Target (Antitoxin): MKERIISNPDICGGEPCIKGTRIPVHIILSHLAAGDDFDIILKNFPGITIEDIKACLEYASYLATEKEISIS

Starting minibinder, 94 residues: SITKEYAKLLKKVYKKAKKRNNPKIIKYLKIMKKNLKELYELQGFEFDEDDDEDEDDEDDDEDEDDDALEIRILAAIGLAIIMIRIIRRMMAKQ

The predicted pose of the binder on its target:
């Protein structure tokens, strides 16, 4: 799996962003949480792919698991 | 503010998730509630999961299936965690 989400201090202030863009992961996640399907998101962000949206979801899943594990 | 709008959006998703009897959705409720509460408190607000004032959404009557809702739940948890991190980093600069 090639890294599609990067955190570069010079691009998004260190926030996770889709590689090759300046689109923060939280922007994509906000659309997904609002119920927008992938087709709507692709229309609004024509520079990204379905794989990029899936990477944002995988990142969210990673955060949810890491947060629960680090209870101590 | 955009952080307040995110917090309201996430509360709406959480309320939808509470109404489902699907184990795949139920397993996320604890994590979601914890992060949503923290996000509200960091902004100086109290999280009231029983507050029906924001329930003017009619979303519970829609035919949204549980698989679609699970995607929204995962996105909501990730969004909450990222926003908490952003807020805490800003506070740490003080």
């Amino acid at each position: 799996m090639k890294e599609r989400i990067i955190s570069n201090p010079d691009i998004c202030g260190g926030e996770p962003c889709i590689k090759g863009t300046r689109i923060p992961v939280h922007i994509i996640l906000s659309h997904l949480a609002a119920g927008d399907d992938f087709d709507i998101i692709l229309k609004n962000f024509p520079g990204i792919t379905i794989e990029d949206i899936k990477a944002c979801l995988e990142y969210a899943s990673y955060l949810a698991t890491e947060k629960e594990i680090s209870i101590s | 503010s955009i952080t307040k709008e995110y917090a309201k959006l996430l509360k709406k998703v959480y309320k939808k998730a509470k109404k489902r009897n699907n184990p795949k959705i139920i397993k996320y409720l604890k994590i979601m509630k914890k992060n949503l509460k923290e996000l509200y408190e960091l902004q100086g607000f109290e999280f009231d999961e029983d507050d029906d004032e924001d329930e003017d959404d009619e979303d519970d009557d829609e035919d949204e299936d549980d698989d679609a809702l699970e995607i929204r739940i995962l996105a909501a948890i990730g969004l909450a965690i990222i926003m908490i991190r952003i807020i805490r980093r800003m506070m740490a600069k003080q």

The site is mostly helical. One stretch of the target offers V25, H26, L29, S30, L32 and A33, another runs from L57 to I71, and the loop residues E15, P16 and G35 lie at the margins. The starting binder meets this surface mainly with helix 3, helped by Y6 and L9 of helix 1. Every structure and effect described here is computed, and none has been measured.

Substitutions are always in the binder, and target residues are marked as such. Each step is made on the baseline, the best design so far, and compared with it.

## Step 1: L9V + R72L + A75G

L9 rests on target A33 and A34. R72 hydrogen-bonds to the backbone of target A33 and lies against G35, while A75 sits among target L29, L32 and A33. The variant is predicted to bind much worse, and no reliable bound arrangement emerges. Leucine cannot make arginine's hydrogen bond, and glycine gives up a methyl group and helix stability, so the combined losses around target A33 may be the cause.

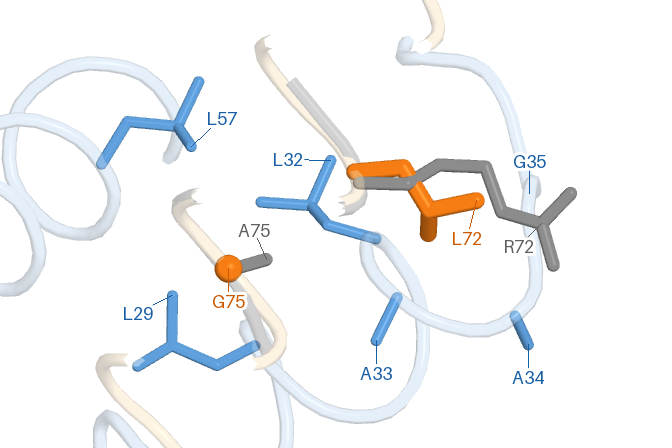
R72L and A75G overlaid on the earlier pose near target L29, L32, A33 and G35, with old side chains gray, new ones orange and target residues blue. Here and below, any dashes link polar atoms that lie close in one sampled model; the description keeps to bonds found in a majority of the models.

## Step 2: L9M + A75Y + I82V

Along with L9 and A75, this step changes I82, which touches target V25, H26, Y59 and L63. The modelled interaction gets far weaker, with no dependable placement of the binder. A tyrosine ring probably cannot fit where alanine's methyl sat, though the other substitutions may contribute.

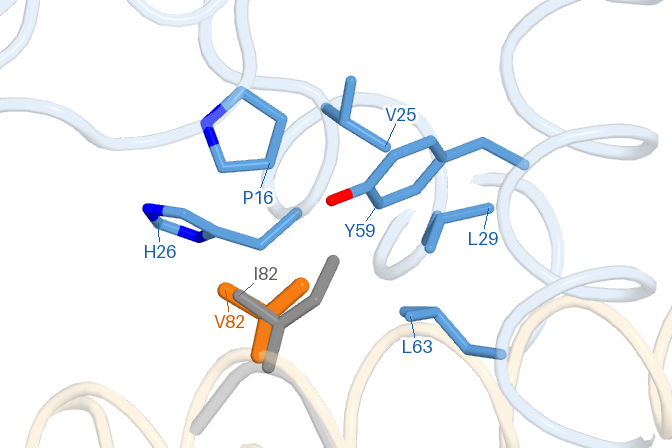
I82V overlaid on the earlier pose, with target V25, H26, Y59 and L63.

## Step 3: Y6K + L9K + L79V

Y6 hydrogen-bonds to target H26 and leans on H26 and S30. L9 covers target A33 and A34, and L79 also meets target H26 and S30. This design is predicted to bind better, and it becomes the baseline with all three substitutions.

Neither lysine holds a steady target contact, so the original helix 1 contacts appear dispensable. V79 sits against target L29 and S30, and binder L74 now reaches target A60. The shorter valine may let helix 3 settle more snugly, but its share of the gain cannot be separated from that of the lysines.

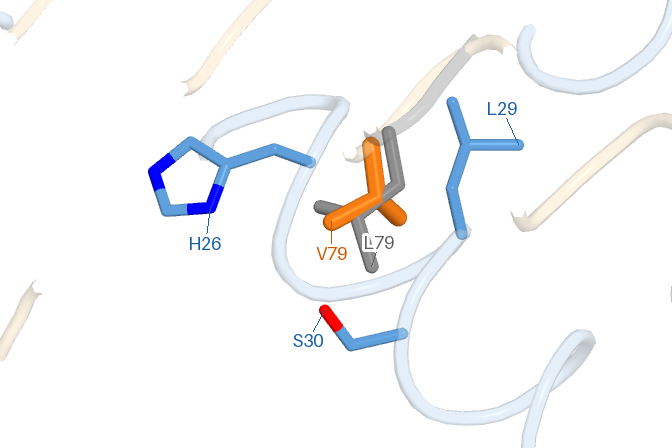
L79V beside target H26, L29 and S30.

## Step 4: R20L + D66E

R20, in a loop, and D66, in helix 3, have no lasting contact with the target. Predicted binding is worse. The new residues also stay clear of the target, yet binder R89 loses its hydrogen bond to the backbone of target G13. The local contacts do not explain this distant effect.

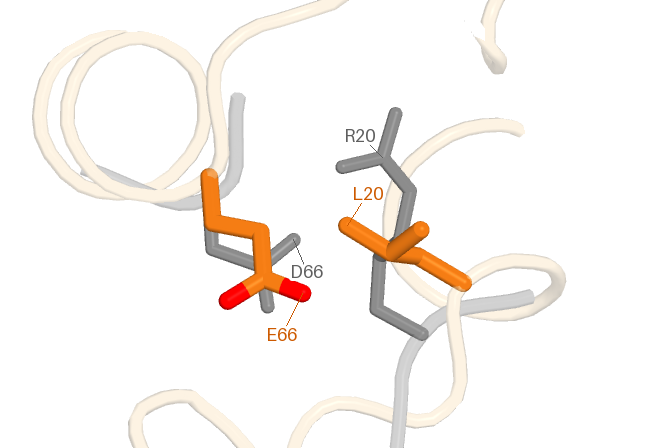
R20L and D66E, with no target residue near enough to be drawn.

## Step 5: A76L + I77T

A76 only grazes target A33, and I77 lies against target A64. The result is a much weaker modelled interaction. L76 makes fuller contact with target A33, binder V79 and M83 pick up target H26, and I82 reaches target P16, but T77 nearly loses target A64. A smaller, more polar residue at 77 may cover that alanine poorly, or the leucine may nudge the helix out of position.

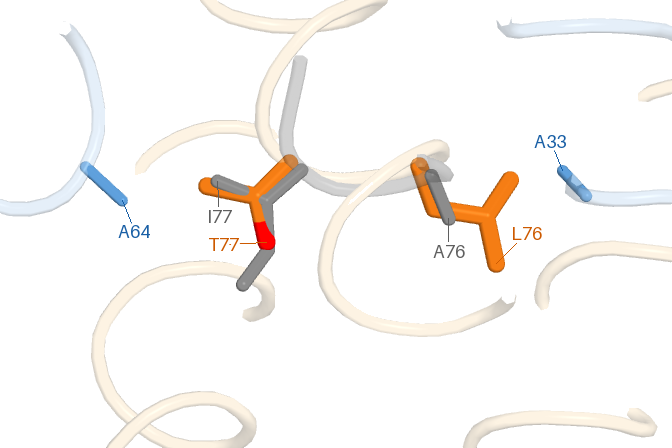
I77T and A76L with target A33 and A64.

## Step 6: A75K + I86L + R89M

A75 faces target L29, L32 and A33, and I86 touches target E15. R89 forms a salt bridge with that glutamate and a hydrogen bond to the backbone of target G13. The variant is predicted to bind far worse and has no credible docked structure. Lysine would bring length and charge into a tight nonpolar spot, while methionine can replace neither of R89's polar bonds.

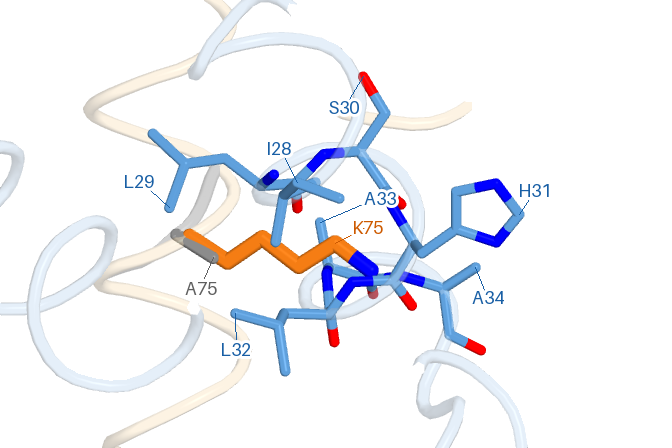
A75K overlaid on the earlier pose, among target L29, L32 and A33.

## Step 7: A76V + I82G + R89P

A76 is at the edge of target A33, I82 lies in the patch around target H26 and L63, and R89 bonds to target G13 and E15. Binding drops sharply in the prediction.

V76 still only brushes target A33, G82 keeps a trace of contact with target L63, and P89 has no steady partner. Elsewhere, binder L74, V79 and I81 lose target A60, S30 and K67 respectively, although V79 and M83 gain target H26. Glycine and proline both destabilize helices, which probably compounds the loss of two useful side chains.

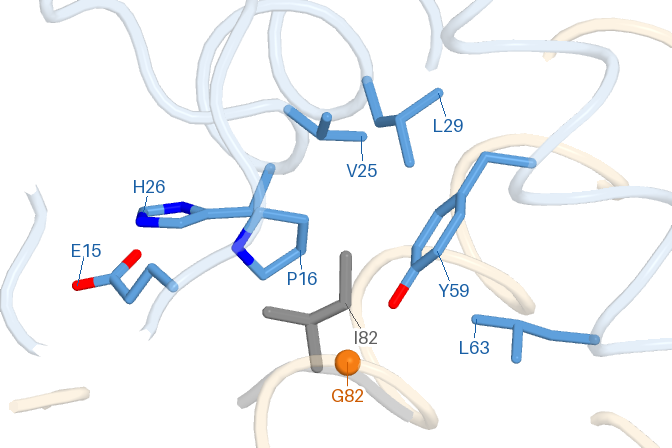
I82G with target V25, H26, Y59 and L63.

## Step 8: I71R + L74F

Binder I71 contacts target L57, and L74 spans target A60 and S61. With these substitutions the modelled interaction gets much weaker. R71 still reaches target L57 and binder K6 gains a hydrogen bond to target H26, but F74 moves off target A60 to lie on S61 and A64. The rigid ring may fit less well than leucine, and arginine is likely a poorer partner for a nonpolar side chain.

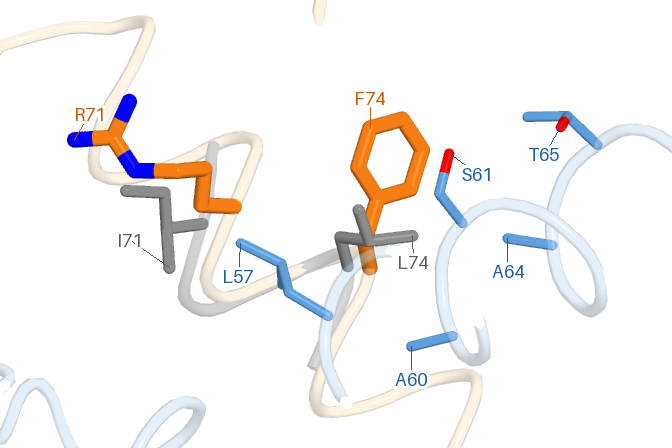
L74F and I71R with target L57, A60, S61 and A64.

## Step 9: K34V + A76S

K34, in helix 2, has no steady target partner, and A76 skims target A33. The pair is predicted to bind better, so both substitutions join the baseline.

V34 now lies against target I71, and binder I31 gains contact with target K67. S76 stays as marginal as the alanine was. The gain comes even though binder I81 leaves target K67 and R89 loses its bond to target G13. A new hydrophobic contact from helix 2 is the most plausible reason, although K34V is not tested alone.

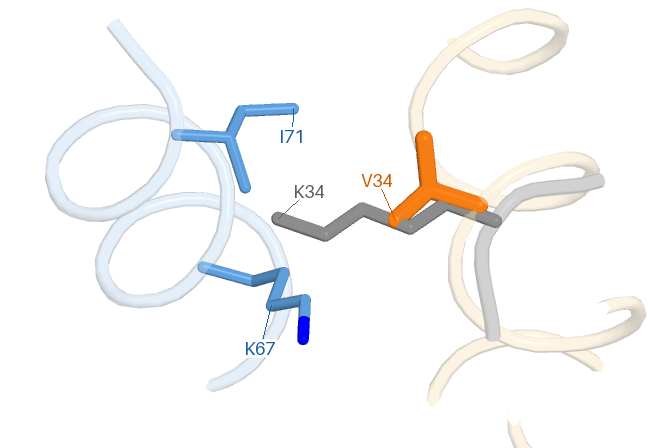
K34V with target K67 and I71.

## Step 10: I31V + A75L

I31 lies along target K67 and E68, and A75 is still nestled against target L29, L32 and A33. The model predicts far worse binding and cannot place the binder with confidence. Leucine suits those neighbours chemically, so if position 75 is responsible, size is the likely problem. Shortening I31 may add to it.

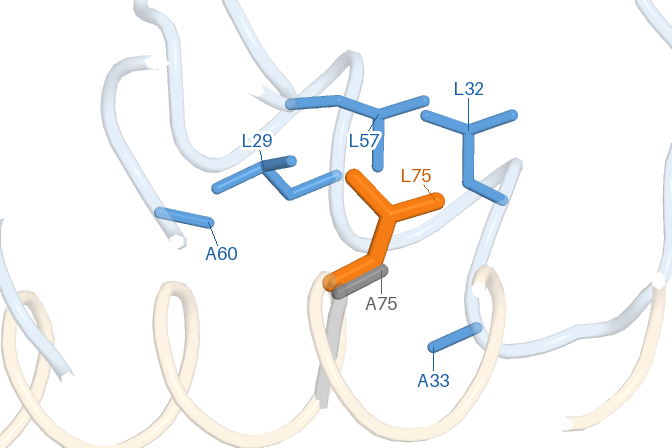
A75L overlaid on the earlier pose, with target L29, L32, A33 and A60.

## Step 11: L74T + S76Y

L74 covers target A60 and S61, while S76 hardly meets target A33. The modelled interaction weakens greatly. T74 keeps both partners and Y76 presses against target A33. Binder K27 gains a salt bridge with target E68 and I81 regains target K67, but E38 loses its salt bridge to target K67 and V79 leaves target S30. Threonine offers less nonpolar surface, and tyrosine may displace the helix, as the other enlargements at 76 might also do.

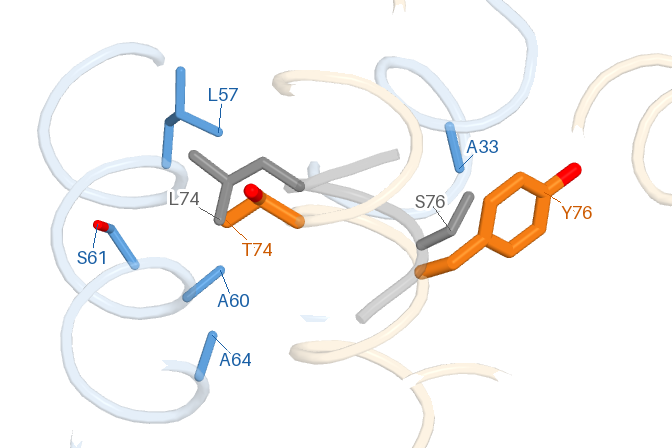
L74T and S76Y with target A33, A60 and S61.

## Step 12: I31Y + L74Y

I31 touches target K67 and E68, and L74 touches target A60 and S61. This variant is predicted to bind much worse. Y31 retains only target E68, and Y74 makes just a glancing contact with target A60, while binder K6 gains a hydrogen bond to target H26. The rings seem too bulky to sit where the aliphatic side chains did.

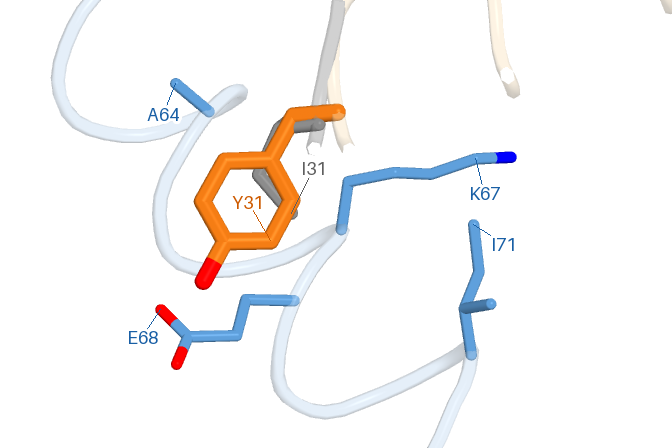
I31Y with target A64, K67, E68 and I71.

## Step 13: R72M + L74A

R72 holds the backbone of target A33 through a hydrogen bond, and L74 fills the space beside target A60 and S61. Predicted binding falls steeply, leaving no trustworthy model of the complex. Methionine cannot donate that bond and alanine has little of leucine's reach, so the start of helix 3 probably loses its hold on both target stretches.

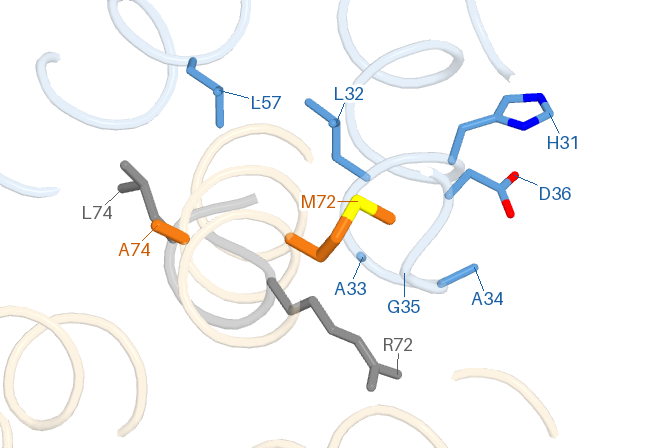
R72M and L74A overlaid on the earlier pose, with target A33, G35 and L57.

## Step 14: I31N + N35Q

I31 and N35 both lean on target K67, and I31 also meets target E68. The change makes the modelled interaction far weaker. N31 trades those contacts for a hydrogen bond to the backbone of target A64, Q35 finds no stable partner, and binder E38 loses its salt bridge with target K67. The new bond apparently does not repay the lost hold on that lysine.

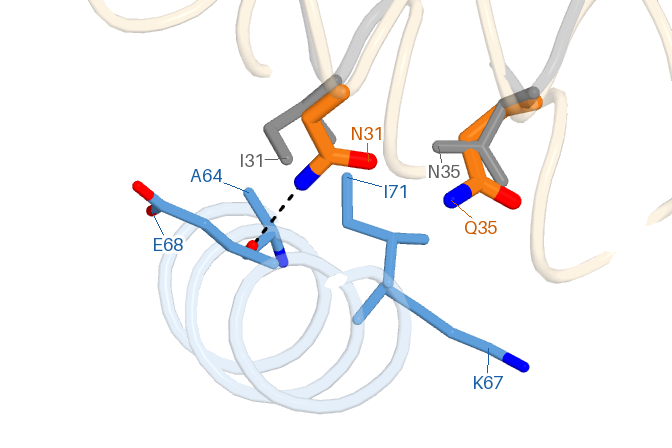
I31N and N35Q with target A64, K67 and E68.

## Step 15: K9L + L74I + G78A

K9 is free of steady target contacts, L74 rests on target A60 and S61, and G78 lightly approaches target L29, A60 and L63. The design is predicted to bind much worse, with no convincing bound structure. The starting design docks with leucine at 9, which points suspicion at helix 3. Even a methyl group at 78 may hold the helix off the target, and isoleucine's earlier branch may fit poorly at 74.

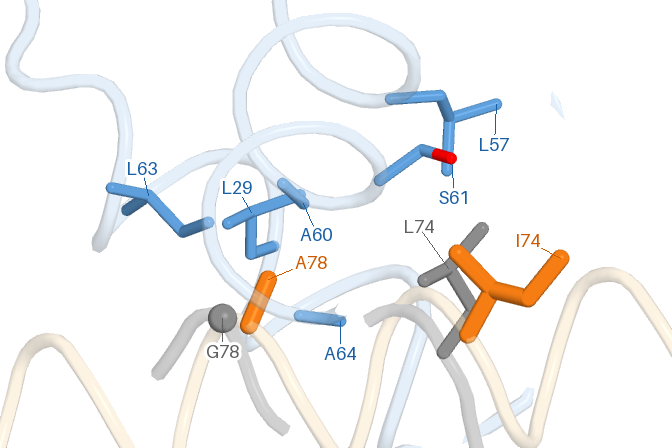
L74I and G78A with target L29, A60, S61 and L63.

## Step 16: K30R + I31M + A75P

K30 just brushes target I71, I31 lies on target K67 and E68, and A75 adjoins target L29, L32 and A33. The modelled interaction gets far weaker, and the binder's position becomes uncertain. Proline lacks the backbone NH that a helix needs and could distort helix 3 where it meets the target, so little can be concluded about the two milder substitutions.

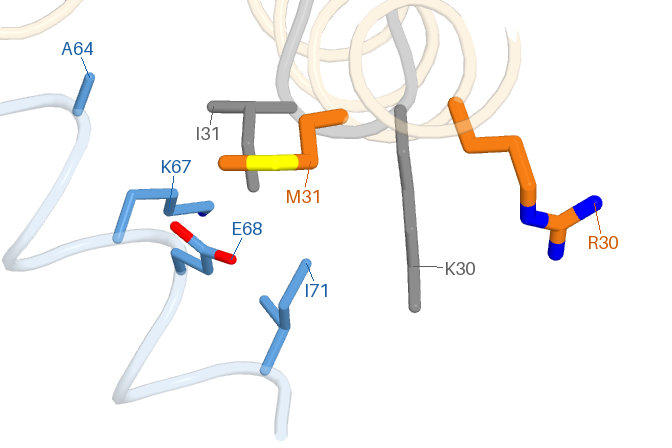
I31M and K30R overlaid on the earlier pose, with target K67, E68 and I71.

## Step 17: K6T + I31H + I82T

In this baseline K6 hydrogen-bonds to target S30, I31 contacts target K67 and E68, and I82 contacts target H26 and L63. Much worse binding is predicted.

T6 loses steady contact, and T82 keeps target H26 but not L63. H31 bonds to the backbone of target A64, as asparagine did, and the salt bridge from binder E38 to target K67 again disappears. Binder I81 and I86 gain target I69 and H26 respectively. The lost hydrophobic coverage at 31 and 82 plausibly outweighs these additions.

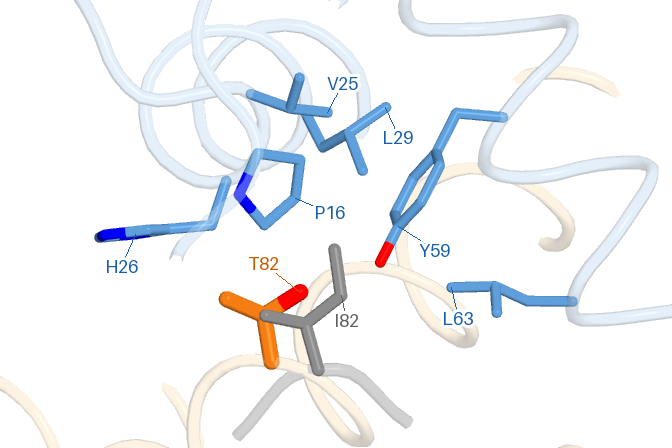
I82T with target H26, Y59 and L63.

## Step 18: L74K + I82E

L74 sits on target A60 and S61, and I82 on target H26 and L63. The variant is predicted to bind worse, though the drop is smaller than in the other steps that change either position.

K74 only skims target L57, A60 and S61. E82 lies against target P16, H26, Y59 and L63 and hydrogen-bonds to Y59. Binder R85 also bonds to target Y59, and I86 reaches target H26. These gains may partly offset the loosening at 74 and the cost of shielding charges from water.

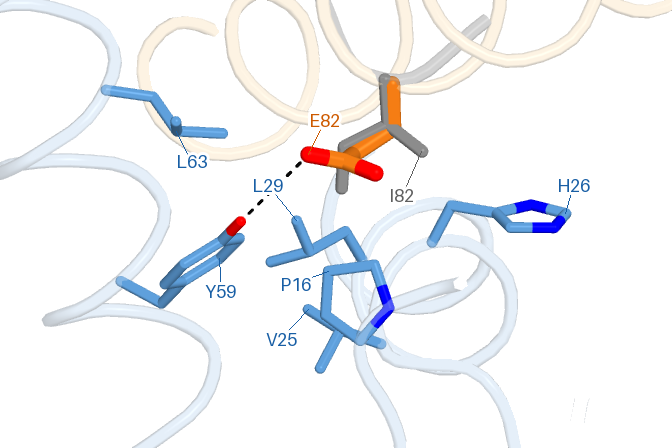
I82E with target P16, H26, Y59 and L63.

## Step 19: L10Y + A75I + V79L

L10 has slight contact with target A33, A75 fits against target L29, L32 and A33, and V79 meets target L29 and S30. The modelled interaction is much weaker, and no well-defined complex results. Leucine at 79 allows docking in the starting design, so crowding by isoleucine at 75 is the likelier cause, possibly with the tyrosine.

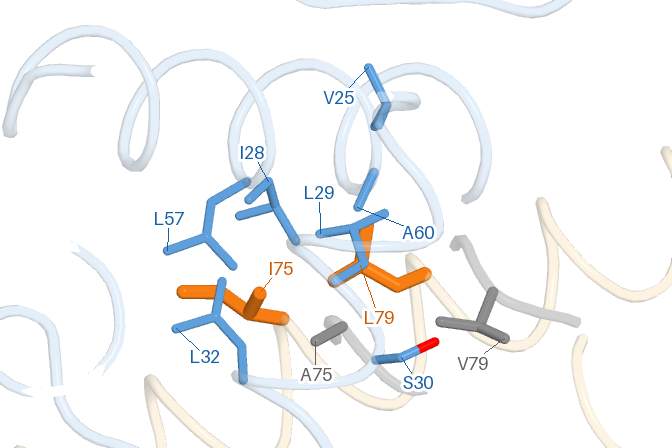
V79L and A75I overlaid on the earlier pose, with target L29, S30 and L32.

## The final design

The best design is the baseline from step 9: SITKEKAKKLKKVYKKAKKRNNPKIIKYLKIMKVNLKELYELQGFEFDEDDDEDEDDEDDDEDEDDDALEIRILASIGVAIIMIRIIRRMMAKQ

It carries Y6K + L9K + K34V + A76S + L79V. It is predicted to bind much better than the starting design, and its interface is modelled with confidence.

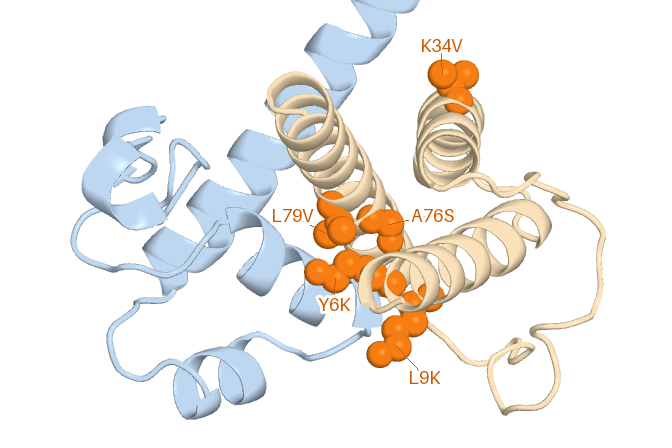
The whole final complex, with the target pale blue, the binder pale orange and side chains that differ from the start as orange spheres.

## What the target wants

The predictions favor a helix 3 that lies close against the target, with alanine at 75 facing target L29, L32 and A33. Every variant altering that alanine loses a reliable bound structure, whether the replacement is smaller or larger. Small residues are also favored at 76 and, on thinner evidence, at 78. Because substitutions always come in groups, each of these preferences is an inference.

Around this centre, the favored side chains are aliphatic: I71 against target L57, L74 against target A60 and S61, I77 against target A64, V79 against target L29 and S30, I81 against target L63, and I82 against target H26 and L63. Polar bonds flank them, with R72 reaching the backbone of target A33 and R85 pairing with target E66.

Helix 2 supplies a second contact area, where the models favor I31 along target K67 and E68, V34 against target I71, and N35 and E38 engaging target K67. Helix 1 appears to need no large hydrophobic residue at 6 or 9.

The predictions argue against added bulk at 75 or 76, rings or polar groups at 31 and 74, shrinking I82, removing R72, and introducing proline or further glycines into helix 3. New contacts do not by themselves bring better predicted binding when the close nonpolar fit is disturbed.